# Ranking minibinder variants against a Janthinobacterium DUF5071 protein

A proline set within a helix lies at the middle of this site on the DUF5071 domain-containing protein from Janthinobacterium. The surface around it includes a second proline, alanines, a tryptophan and several charged side chains, and it faces a 67-residue minibinder.

Target sequence: MSLPLPRDKHDTDNAQALTALRWEELRPAMPQILEWVQDANWPVAAVLLPYLAGIGPRLAPYLKTVLASDDEQWKYVVLLGIVRHSPGLAAAVDGELQRFALSPTAAELEEGVAEVAREILAGSGAGAA

Starting binder sequence: RDDAEDFLYFAKAYSGDPPERQLSSFEGFAASFPEYAARLAEIRRESGSPEEQIRRFLAFLERLVAQ

All structures here, and all verdicts on whether an edit strengthens, weakens or preserves binding, are computed rather than measured. Each candidate makes one edit to the working design, the best variant so far, and is compared with it.

## 1. D6->E

Binder D6, in helix 1, hydrogen-bonds to target W23, forms salt bridges with R27 and R58, and rests against R58. What happens when D6->E lengthens the side chain but keeps its charge?

Prediction: The edit is computed to be strongly unfavorable, and the binder can no longer be placed reliably on the target. The extra methylene probably carries the carboxylate out of register with its partners. D6 stays.

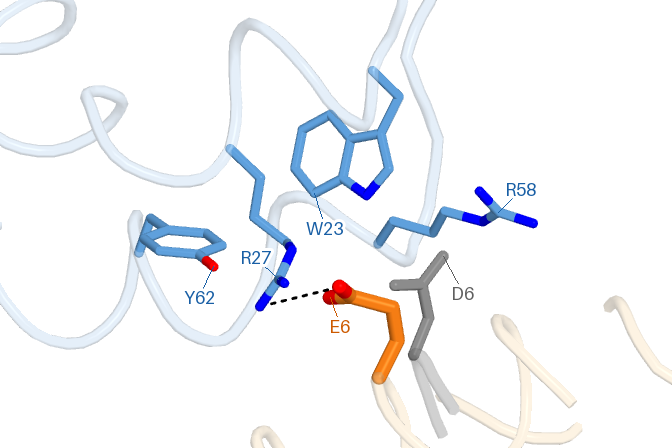
D6->E is shown with target W23, R27, R58 and Y62, with the old side chain gray, the new one orange and target residues blue. Only one of the repeated predictions is pictured each time, with dashes for its possible hydrogen bonds; some don't hold up in repeat predictions, and the text doesn't count them.

## 2. S32->H

In helix 2, binder S32 lies against target P57. How does S32->H, which puts a ring there, compare?

Prediction: This candidate is expected to be a much weaker binder, so serine remains. No dependable binding mode emerges, perhaps because the space beside target P57 is too tight for an imidazole.

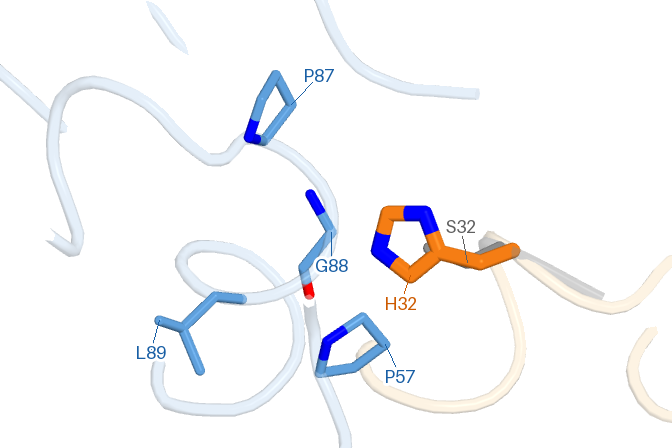
S32->H is overlaid on the working design near target P57, P87, G88 and L89.

## 3. D6->V

D6->V replaces the binder aspartate that meets target W23, R27 and R58 with a small, branched hydrophobic residue. What follows?

Prediction: Predicted affinity falls sharply, and the arrangement of the complex becomes uncertain. Valine can form neither the hydrogen bond nor the salt bridges, which likely accounts for the loss. The edit is dropped.

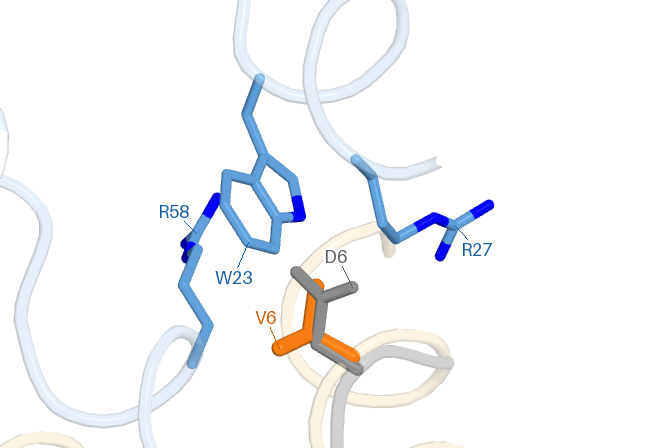
D6->V is overlaid on the working design beside target W23, R27 and R58.

## 4. F10->W

Binder F10, in helix 1, covers target A60 and P61. What does the larger aromatic of F10->W do?

Prediction: It is expected to hurt badly, leaving no trustworthy picture of the interface. Alanine and proline offer a firm surface close to the backbone, which may have too little give for an indole. F10 is retained.

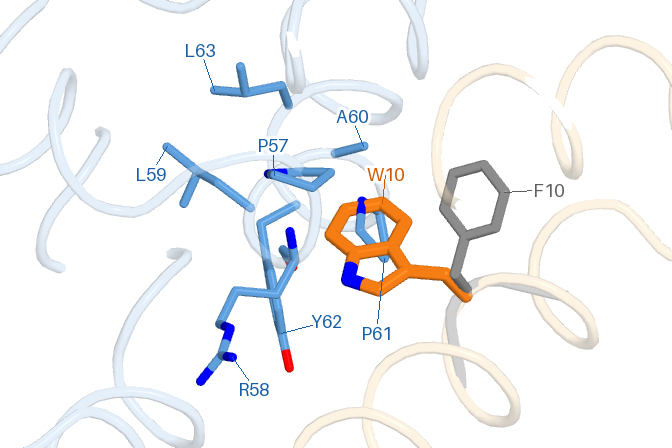
F10->W is superimposed on the working design along target residues P57 to L63.

## 5. D6->L

With D6->L, a longer hydrocarbon takes over from the binder carboxylate facing target W23, R27 and R58. How does this candidate fare?

Prediction: The edit is predicted to be highly damaging and is set aside. The binder's placement is unresolved. Leucine could in principle lie along an arginine's stem, but that presumably cannot repay the lost polar contacts.

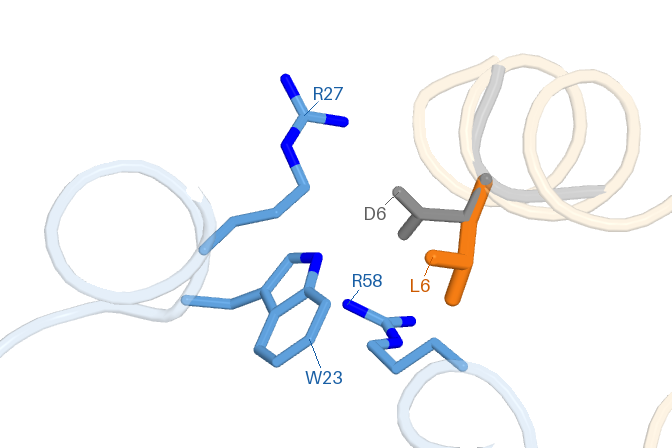
D6->L is superimposed on the working design with target W23, R27 and R58.

## 6. R21->F

Binder R21, in helix 2, makes no lasting contact with the target. Does it matter if R21->F trades its charge for an aromatic ring?

Prediction: Predicted affinity falls, so arginine stays. The candidate has no well-defined docking, and the contacts do not explain why.

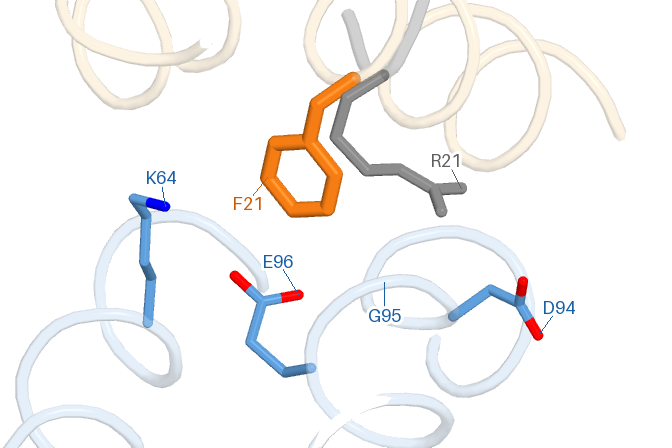
R21->F appears with target K64, D94, G95 and E96.

## 7. S32->K

S32->K puts a long, flexible, positive side chain where the binder's serine touches target P57. Which way does the prediction move?

Prediction: The edit is computed to be very unfavorable, with no credible bound position. Histidine and lysine differ in shape, but both are larger than serine, which suggests that room is limited here. S32 is kept.

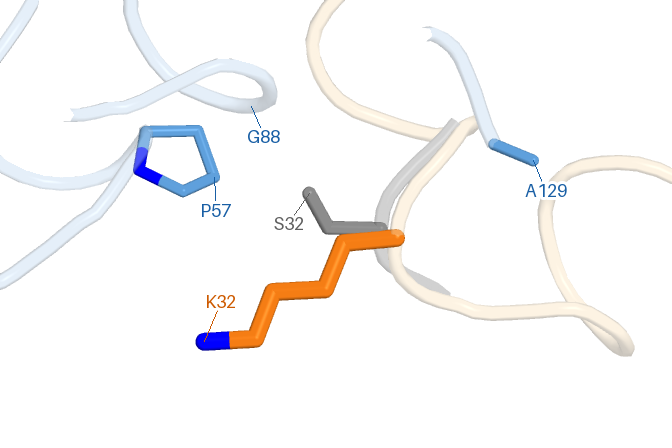
S32->K is laid over the working design near target P57, G88 and A129.

## 8. F29->A

From helix 2, binder F29 presses against target P57, R58 and A92. What comes of trimming it to a methyl group with F29->A?

Prediction: A far weaker binder is expected, and the edit is discarded. The complex cannot be modelled with confidence, probably because alanine is too short to span the three residues that the ring covers.

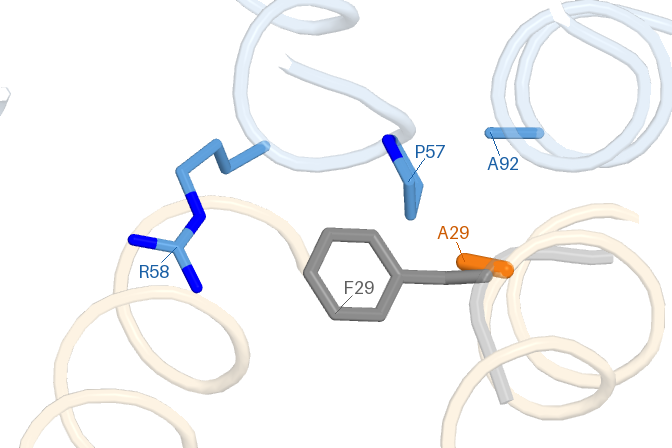
F29->A is laid over the working design beside target P57, R58 and A92.

## 9. F29->Y

F29->Y adds a hydroxyl to the same binder ring, which sits on target P57, R58 and A92. What is the effect?

Prediction: Predicted affinity rises greatly, and Y29 enters the working design. Tyrosine touches the same three residues, so the contacts alone do not explain the gain. One possibility is that the ring preserves the packing while its polar tip better suits a partly exposed position.

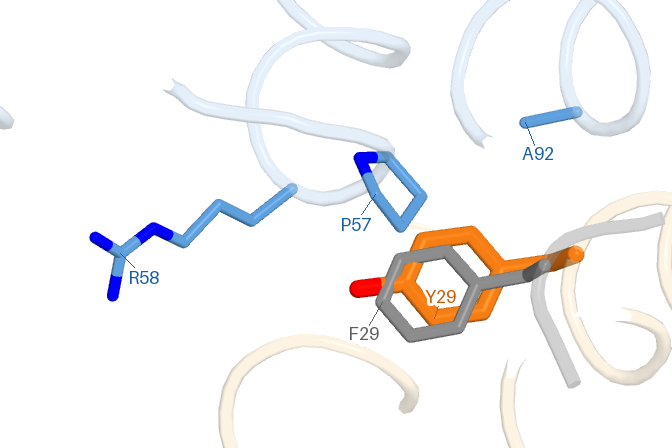
F29->Y is shown against target P57, R58 and A92.

## 10. D17->W

Binder D17 lies in a loop and only grazes target K64. How does the working design, now carrying Y29, respond to D17->W?

Prediction: The edit is expected to hurt severely and is not adopted. The binder's orientation becomes unclear. So slight a contact explains little, though aspartate may support the loop's shape or offer a useful charge near the lysine.

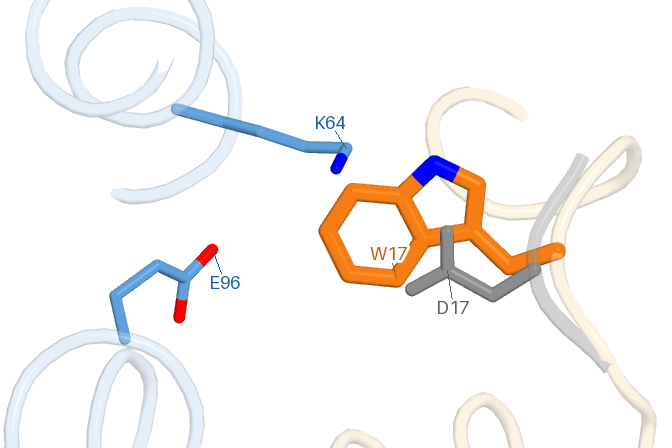
D17->W is overlaid on the working design near target K64 and E96.

## 11. S25->T

Binder S25, in helix 2, has no consistent partner on the target. What does the added methyl group of S25->T bring?

Prediction: Predicted affinity falls steeply, and no reliable complex results. The contacts offer no reason, although a beta-branched residue might disturb the helix or crowd its neighbours. Serine remains.

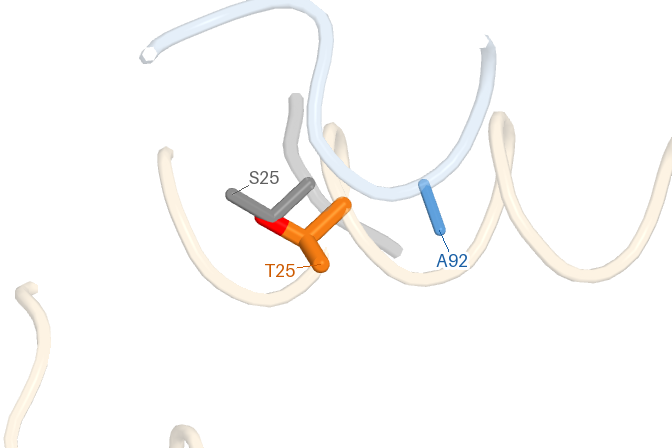
S25->T appears with target A92.

## 12. D17->M

D17->M places a flexible, uncharged side chain at the binder loop position that brushes target K64. How does it rank?

Prediction: It is predicted to be very damaging, and the bound geometry is left in doubt. Both hydrophobic replacements fare poorly, hinting that aspartate's charge or small size matters more than its direct contact. D17 stays.

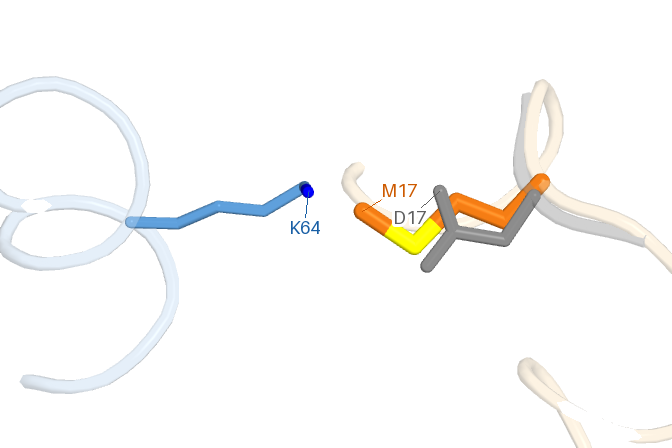
D17->M is superimposed on the working design beside target K64.

## 13. Y29->W

Binder Y29 lies across target P57, R58 and A92. What happens when Y29->W offers them a broader aromatic face?

Prediction: The candidate is expected to bind much more weakly, so Y29 is retained. Its new contacts cannot be assigned with any certainty. With alanine also disfavored, this patch seems to suit the dimensions of a single six-membered ring.

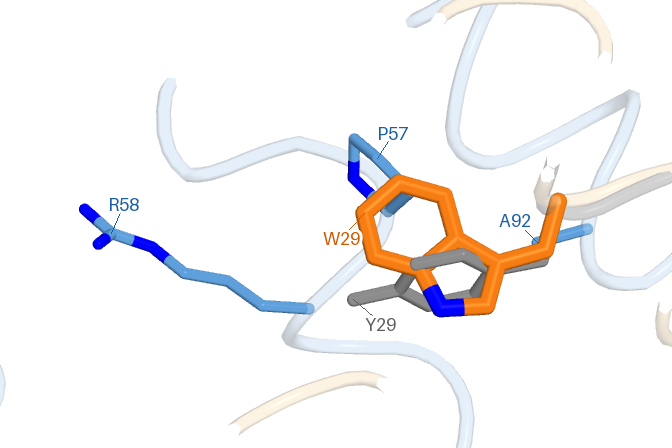
Y29->W is laid over the working design with target P57, R58 and A92.

## 14. Y9->W

In helix 1, binder Y9 nestles against target P61 and Y62. What results when Y9->W swaps its phenol for an indole?

Prediction: The swap is computed to be markedly unfavorable and yields no convincing binding mode. The wider ring may fit poorly against the proline and its neighbour. The working design keeps Y9.

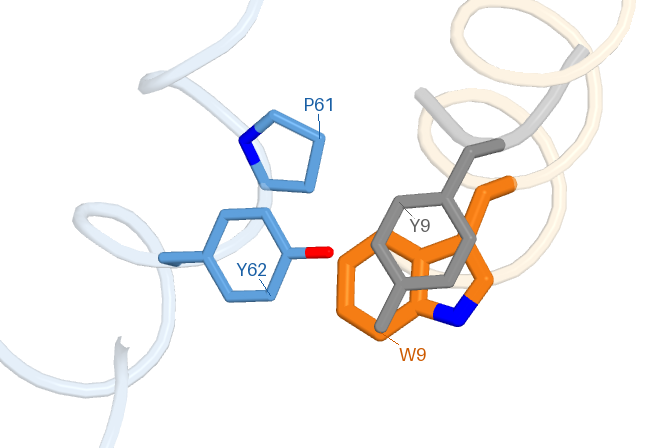
Y9->W is shown beside target P61 and Y62.

## 15. F10->Y

In the working design, binder F10 touches target A92 as well as A60 and P61. How does F10->Y change the outlook?

Prediction: The edit is predicted to be advantageous and is carried forward. Y10 keeps all three packing partners and adds a hydrogen bond to the backbone of target A92. The hydroxyl probably anchors a ring that already fits, without the width of tryptophan.

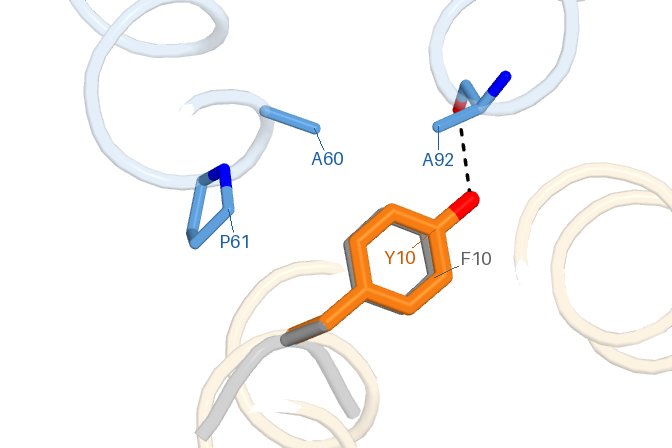
F10->Y appears against target A60, P61 and A92.

## 16. D6->N

Binder D6 now hydrogen-bonds to target W23, pairs with the charge of R27 and leans on R58. What does D6->N, similar in shape but neutral, do?

Prediction: It is expected to hurt greatly, and the binder finds no clear seat on the target. Glutamate keeps the charge, asparagine the size, and valine and leucine lose the polar group altogether. Since all fare badly, the position appears to need both the charge and the reach of aspartate, which stays.

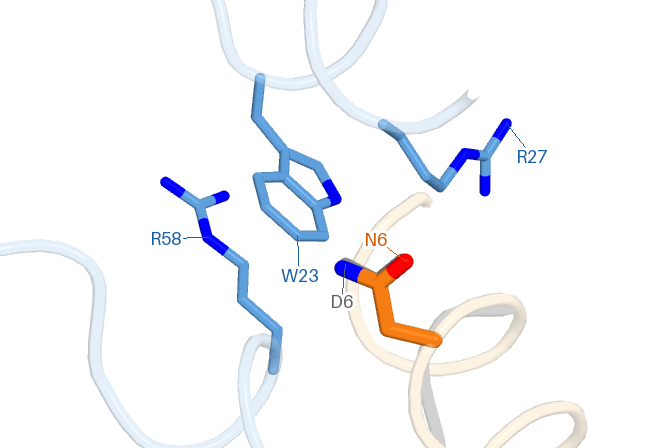
D6->N is overlaid on the working design with target W23, R27 and R58.

## 17. D2->S

Binder D2, in the loop at the start of the chain, sits near target E24, which is also negative. What follows from D2->S?

Prediction: This candidate is expected to be a stronger binder and becomes the working design. S2 makes no persistent contact with the target, so the benefit likely comes from relieving repulsion between two carboxylates.

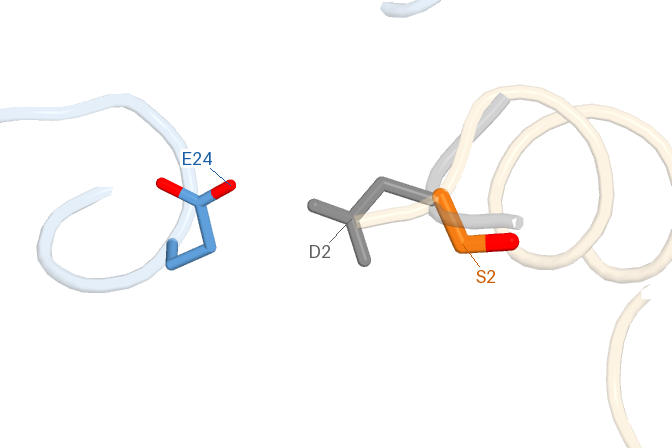
D2->S is shown with target E24.

## What this target wants from a binder

The best design overall carries D2->S/F10->Y/F29->Y. It is predicted to bind far more strongly than the starting design, and its interface is modelled with confidence.

Final binder sequence: RSDAEDFLYYAKAYSGDPPERQLSSFEGYAASFPEYAARLAEIRRESGSPEEQIRRFLAFLERLVAQ

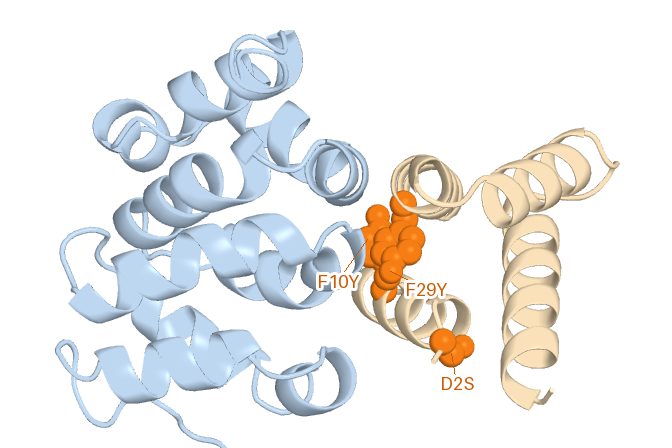
The whole final complex is shown with the target pale blue, the binder pale orange and the side chains that differ from the start as orange spheres.

The predictions favor single aromatic rings spread over the target's prolines and alanines. Binder Y29 covers target P57, R58 and A92, while binder Y10 covers A60, P61 and A92 and hydrogen-bonds to the A92 backbone. Tyrosine ranks above phenylalanine at both positions. Binder Y9 extends this aromatic surface over target P61 and Y62.

Around that core, binder A13 meets target P61 and K64, and binder F33 rests on target P57. Binder Y14 lies against target K64 and E96, hydrogen-bonding to the latter. None of these three is varied, so their preferences are untested.

At binder position 6, the predictions favor aspartate over every alternative tried. In the final model it hydrogen-bonds to target W23 and lies against R58, although the salt bridges of the earlier models are no longer seen. Near target E24, a neutral serine at binder position 2 is preferred to aspartate.

The predictions argue against tryptophan at binder positions 9, 10 and 29, loss of the ring at 29, larger side chains at 32 and hydrophobic replacements at 17. They also favor keeping binder R21 and S25, a reminder that a residue with no regular contact on the target is not necessarily free to change.